The binder covers a largely helical surface of its target, a Brassicaceae protein of the bifunctional inhibitor/lipid-transfer protein/seed storage 2S albumin superfamily. Here a hydrophobic patch lies among acidic side chains.

Target sequence: MKEQIFCQFLVVMMLLSSSQIQGERCNDSGIEVLRGCPDSIDKELPTPPRPSQGCCTLVRIIGMECVCEVINKEIEAAIDMQKLVNVAAACGRPLAPGSQCGSYLVPGGMIRH

Starting binder, 78 residues: DDFRKKFRAIFEFLQMLLERRFLRRNGGDKRAVKELTKEMTKEFDYFVEKKEDPTEEELKSILSRLYRYWKKFLKKNA

The binder's first helix supplies most of the interface, with help from its third. Each variant adds binder mutations to the working design, the best so far, and is compared with it. All structures and outcomes are computed predictions, untested by experiment.

Problem: Does Arg20→Ala impair predicted binding?

Solution: Yes, severely. On the first helix, Arg20 rests against target Pro38 and forms a salt bridge with Asp39. Alanine has neither the reach nor the charge, which probably explains why the variant cannot be placed reliably on the target.

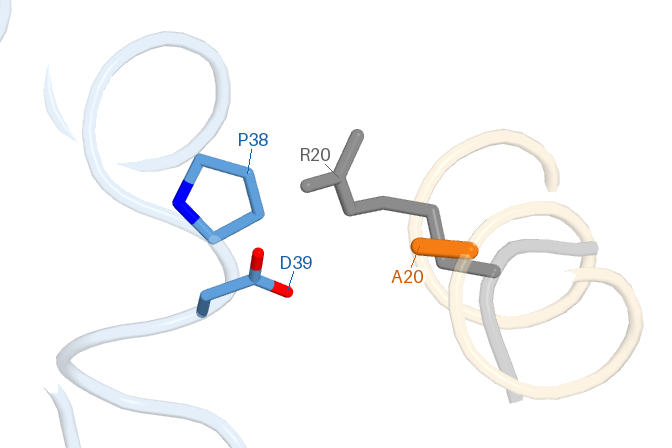
Arg20→Ala beside target Pro38 and Asp39, with the old side chain gray, the new one orange and target residues blue. Dashes in these pictures mark polar contacts in a single prediction; the description keeps to bonds found in a majority of the models.

Problem: Suppose Ala9→Arg/Leu14→Arg/Arg24→Leu/Tyr67→His is introduced. What happens to binding?

Solution: Predicted binding decreases. Arg9 keeps alanine's contacts, but position 14 lets go of target Glu74, and position 67 of target Ala78. Uncharged Leu24 cannot replace the salt bridges to target Asp39 and Asp42. Any of these losses could contribute.

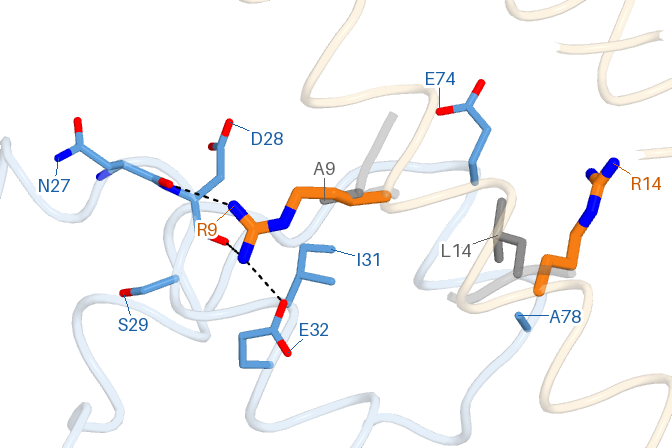
Ala9→Arg/Leu14→Arg with target Asp28, Ile31, Glu74 and Ala78.

Problem: Should Asp2→His/Glu12→Trp/Ser64→His/Tyr67→Ser be avoided?

Solution: Yes, modelled binding drops. The third helix loses Ser64's hydrogen bond to target Glu74 and Tyr67's contact with target Ala78. On the first helix, His2 and Trp12 only graze the target, apparently offering little in return.

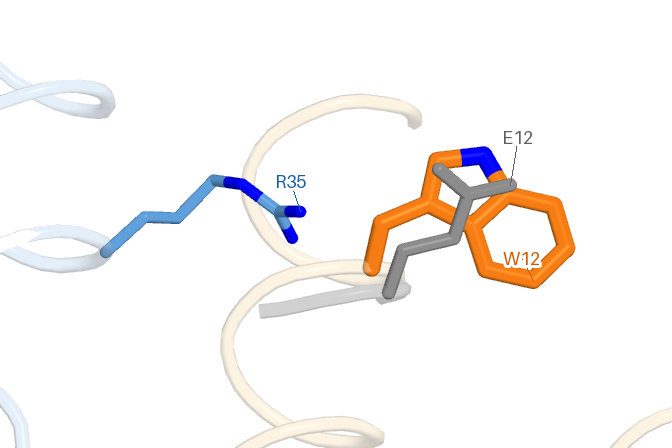
Glu12→Trp near target Arg35, with the old binder laid onto the new pose.

Problem: Does Lys6→Gln/Ala9→Val/Leu17→Arg/Tyr67→Arg weaken binding?

Solution: Yes, predicted binding falls sharply, and no dependable complex emerges. Leu17 ordinarily lies against target Pro38, Asp42 and Ala78. A long, charged arginine may fit this partly nonpolar site poorly, though its effect is not isolated.

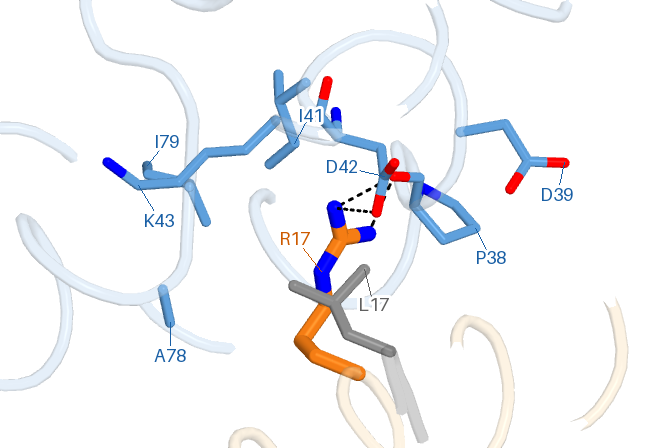
Leu17→Arg among target Pro38, Asp42, Ala78 and Ile79.

Problem: What happens to binding with Ile10→Trp/Phe13→Gln/Arg21→Tyr/Ser64→His?

Solution: It is predicted to decrease greatly, leaving the binder's placement uncertain. The mutations replace Ile10 and Phe13 on the hydrophobic patch around target Ile75, along with the polar partners of target Asp42, Glu44 and Glu74, so several causes are plausible.

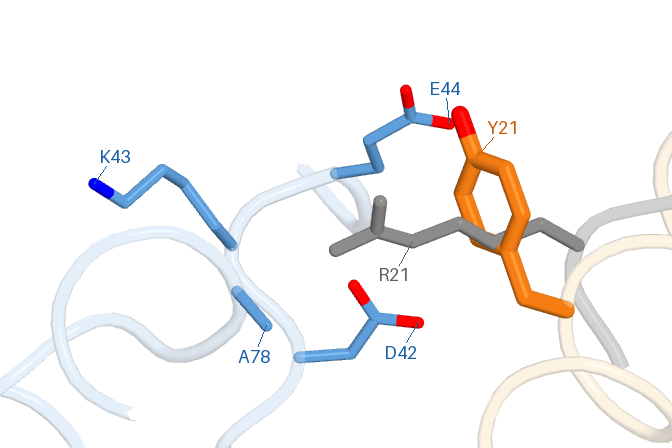
Arg21→Tyr near target Asp42, Glu44 and Ala78, overlaid on the earlier pose.

Problem: Should Arg21→Tyr alone be avoided?

Solution: Yes, computed binding drops steeply, with no convincing bound arrangement. From the first helix, Arg21 forms salt bridges with target Asp42 and Glu44 and a hydrogen bond to the backbone of Ala78. A rigid, neutral tyrosine ring is unlikely to reproduce that network.

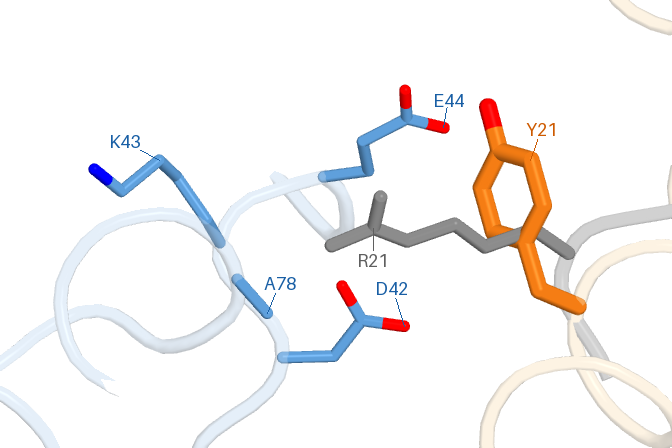
Arg21→Tyr on the earlier pose, with target Asp42, Lys43, Glu44 and Ala78.

Problem: Does Ile10→Ala/Glu12→Pro/Leu17→Ile/Arg25→Thr impair binding?

Solution: Yes, the predicted loss is large, and the binding geometry is unresolved. Ala10 offers less bulk to target Ile31 and Ile75, and Thr25 lacks the charge that pairs with target Glu44. Proline may also distort the first helix.

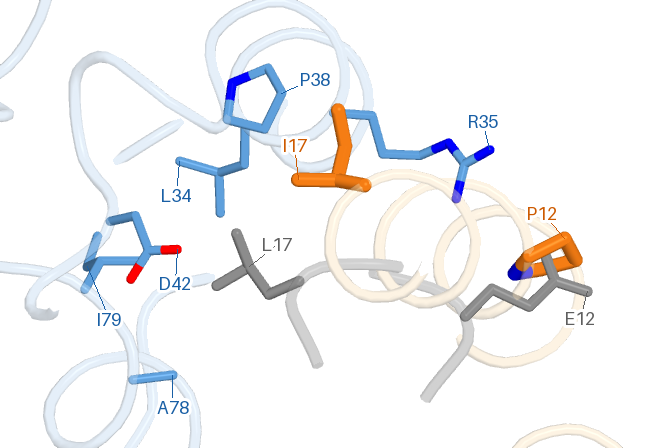
Leu17→Ile/Glu12→Pro on the earlier pose, near target Arg35, Pro38 and Ala78.

Problem: If Phe13→Asp is introduced, what happens to binding?

Solution: Predicted binding decreases drastically, and the binder finds no reliable position. Midway along the first helix, Phe13 nestles among target Leu34, Arg35, Ile75 and Ile79. Aspartate probably fails because it is small and costly to bury in mostly hydrophobic surroundings.

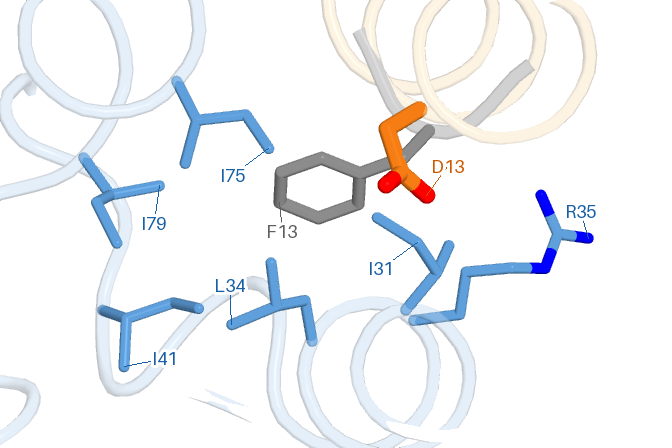
Phe13→Asp on the earlier pose, among target Leu34, Arg35, Ile75 and Ile79.

Problem: Should Ala9→Leu/Phe13→Tyr/Met16→Trp/Arg20→Leu be avoided?

Solution: Yes, expected binding drops. Tyr13 stays on the hydrophobic patch, and Trp16 still covers target Arg35 and Pro38. However, Leu20 gives up the salt bridge to target Asp39, and Leu17 loses its packing against target Pro38 and Asp42. Extra bulk does not seem to compensate.

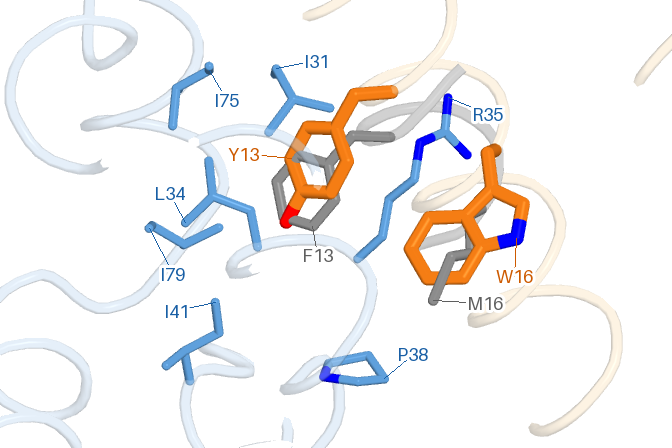
Phe13→Tyr/Met16→Trp with target Ile31, Leu34, Arg35, Pro38 and Ile75.

Problem: Does Ile10→Leu/Arg20→Lys/Arg21→Tyr/Arg24→Met weaken binding?

Solution: Yes, heavily in the prediction, which yields no trustworthy complex. Of the arginine positions 20, 21 and 24, facing target Asp39, Asp42 and Glu44, only 20 stays positive. Arg21→Tyr is damaging alone, so little can be inferred about its companions.

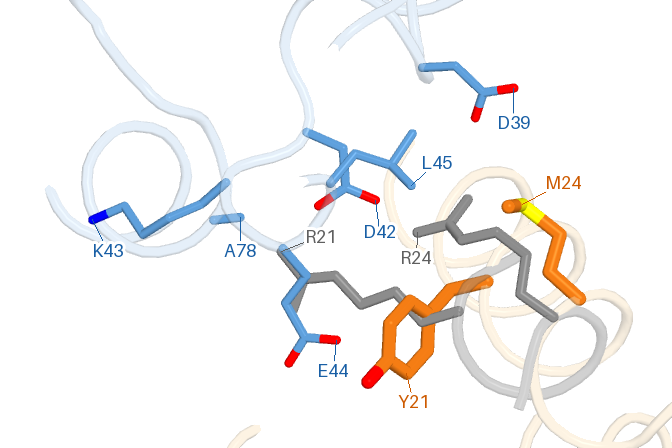
Arg21→Tyr/Arg24→Met on the earlier pose, with target Asp39, Asp42, Glu44 and Leu45.

Problem: What does Ala9→Glu do to binding?

Solution: Predicted binding stays about the same, and the mutation is not kept. Glu9 retains contact with target Asp28 and Ile31 despite approaching the aspartate's like charge. Binder Phe13 takes over from Ile10 against target Ile31, suggesting that this end of the interface can adjust.

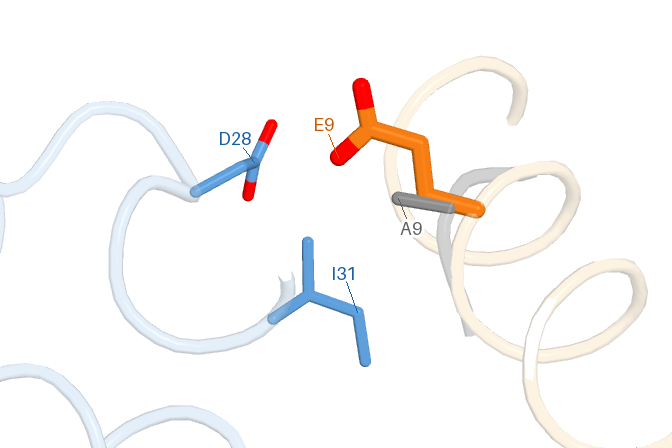
Ala9→Glu beside target Asp28 and Ile31.

Problem: Should Ala9→Glu/Leu17→Met/Lys38→Glu/Tyr67→Phe be avoided?

Solution: Not necessarily; it is predicted to be roughly neutral, so the working design stands. Met17 preserves packing against target Pro38 and Asp42. Positions 17 and 67 both lose target Ala78, perhaps offset by Leu14 reaching target Ile75.

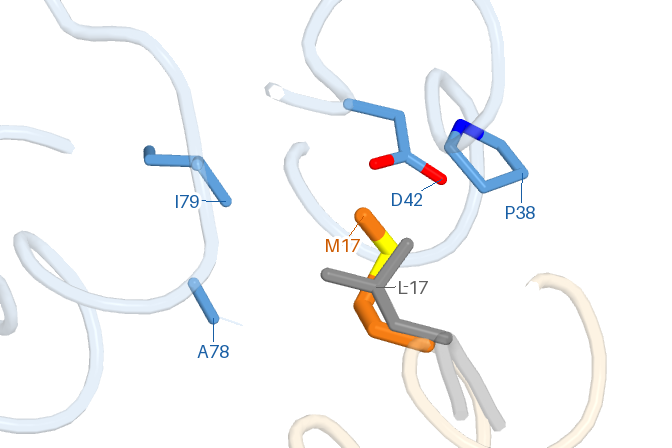
Leu17→Met with target Pro38, Asp42, Ala78 and Ile79.

Problem: Does Lys60→Ser impair binding?

Solution: No, it greatly improves predicted binding and enters the working design. On the third helix, Lys60 hardly meets target Glu74, whereas Ser60 hydrogen-bonds to it. Binder Lys71 also gains a salt bridge to target Glu44. A short hydroxyl side chain may let this helix settle better than a long, flexible lysine does, despite lysine's complementary charge.

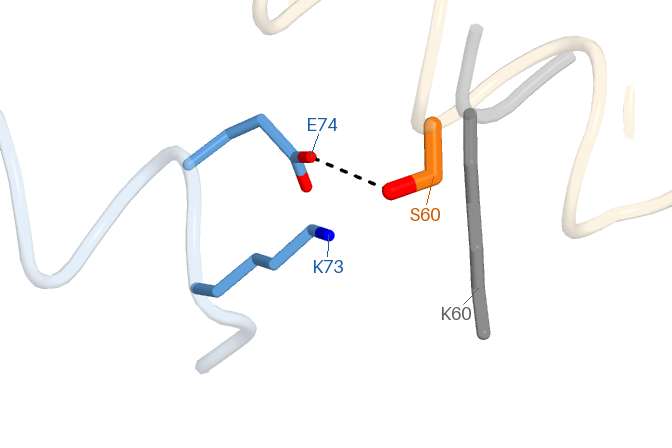
Lys60→Ser beside target Lys73 and Glu74.

Problem: Suppose Lys5→Arg/Glu19→Met/Glu49→Asp/Lys51→Ile is added. What happens to binding?

Solution: Modelled binding increases, and all four mutations are carried forward. These positions, in the first two helices and a loop, have no persistent target contact before or after, so the contacts do not explain the gain.

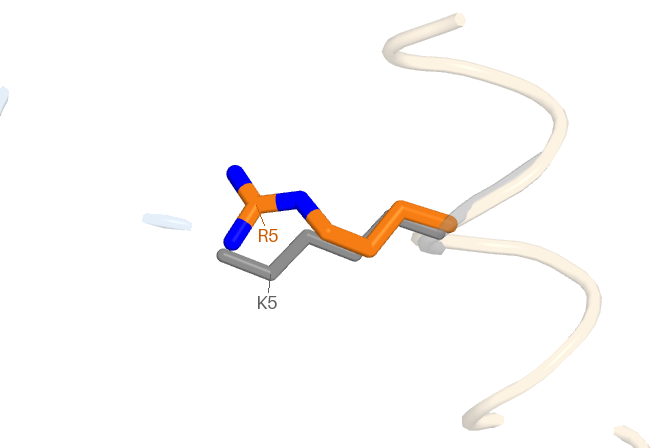
Lys5→Arg, with no target residue near enough to draw.

Problem: Should Arg21→Gln be avoided?

Solution: Yes, predicted binding drops. Gln21 hydrogen-bonds to target Asp42 but loses arginine's salt bridges and its bond to the backbone of target Ala78. Binder Arg25 pairs with target Glu44, apparently without making up the difference. Polarity alone seems insufficient here.

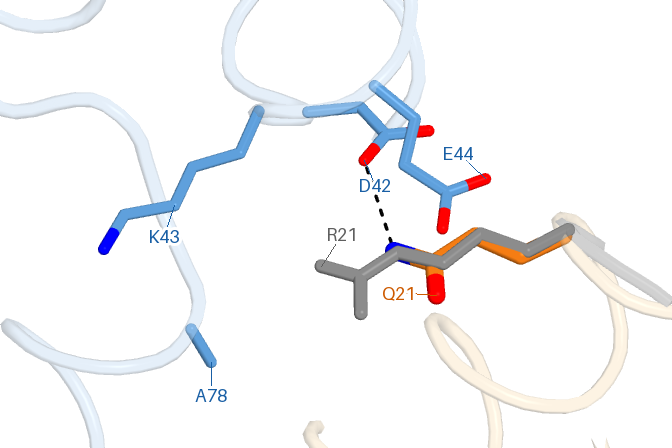
Arg21→Gln with target Asp42, Glu44 and Ala78.

Problem: Does Ala9→Gly impair binding?

Solution: No; computed binding is left essentially intact, and the working design keeps alanine. Gly9 merely brushes target Ile31, which binder Ile10 also releases. A new salt bridge from binder Arg5 to target Asp28 may balance this.

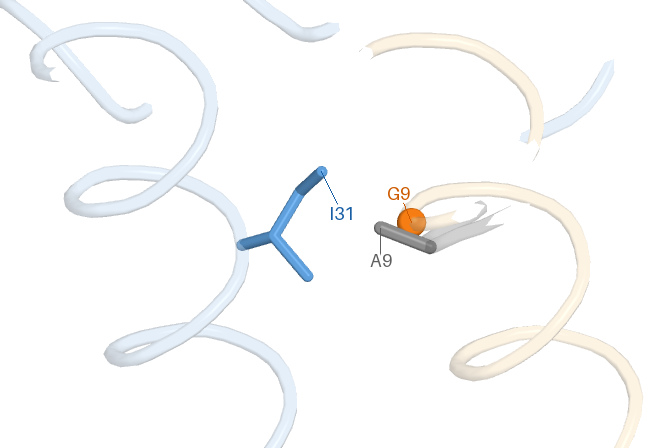
Ala9→Gly beside target Ile31.

Problem: What happens to binding with Leu14→Phe/Arg25→His/Tyr67→Met/Lys75→Gln?

Solution: It decreases sharply in the prediction. Phe14 extends beyond target Glu74 to Ile75 and Ala78, yet position 67 loses target Ala78 and Leu17 loses target Pro38. The larger ring may displace its neighbours, but the contacts do not clearly account for so large a drop.

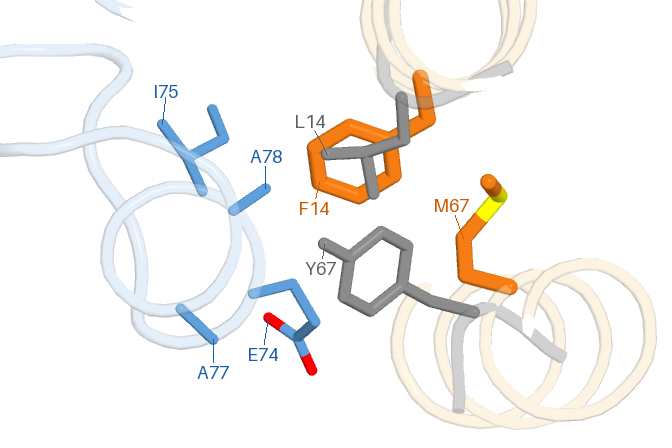
Leu14→Phe/Tyr67→Met with target Glu74, Ile75, Ala77 and Ala78.

Problem: Should Leu17→Met/Leu36→Phe/Ser60→Glu/Tyr67→Phe be avoided?

Solution: Yes, predicted binding falls steeply. Glu60 replaces the hydrogen bond to target Glu74 with a nearby like charge, and Lys71's salt bridge to target Glu44 disappears. Met17 and Phe67 again lose target Ala78, but they appear in an earlier neutral variant, and Phe36 makes no lasting target contact. Glu60 is therefore the likeliest cause, though unproven.

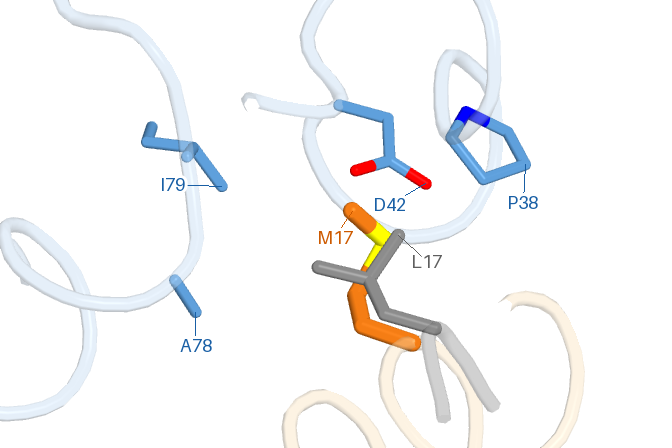
Leu17→Met among target Pro38, Asp42, Ala78 and Ile79.

The best design overall carries Lys5→Arg/Glu19→Met/Glu49→Asp/Lys51→Ile/Lys60→Ser. It has a confidently modelled interface and is predicted to bind far better than the starting binder.

Final sequence: DDFRRKFRAIFEFLQMLLMRRFLRRNGGDKRAVKELTKEMTKEFDYFVDKIEDPTEEELSSILSRLYRYWKKFLKKNA

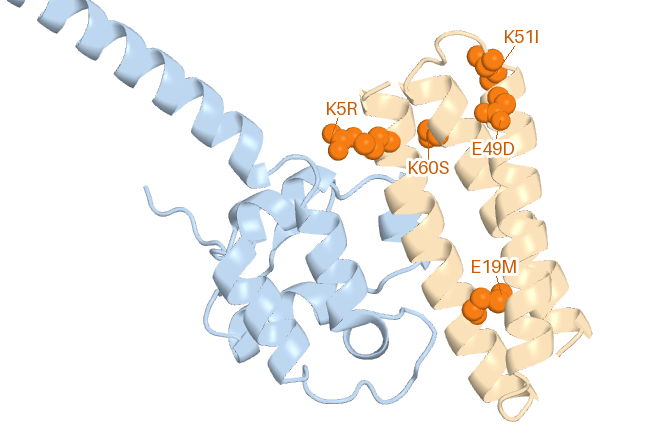
The final complex, with the target pale blue, the binder pale orange and side chains that differ from the start as orange spheres.

Against this target, the predictions favor a first helix that combines hydrophobic packing with positive charge. Binder Phe13 covers target Leu34 and Ile79, flanked by the binder's nonpolar Ile10, Leu14, Met16 and Leu17. Binder Arg20, Arg21 and Arg24 meet the acidic cluster of target Asp39, Asp42 and Glu44. Single mutations support Phe13, Arg20 and Arg21 most directly, while position 9 tolerates glutamate or glycine.

On the third helix, the predictions favor small hydrogen-bond donors facing target Glu74, especially Ser60, with less direct support for Ser64. The best design also sets Tyr67 against target Ala78 and Lys71 against target Glu44. The changes to avoid are aspartate at binder position 13, neutral replacements for Arg20 or Arg21 and, probably, a negative charge at position 60.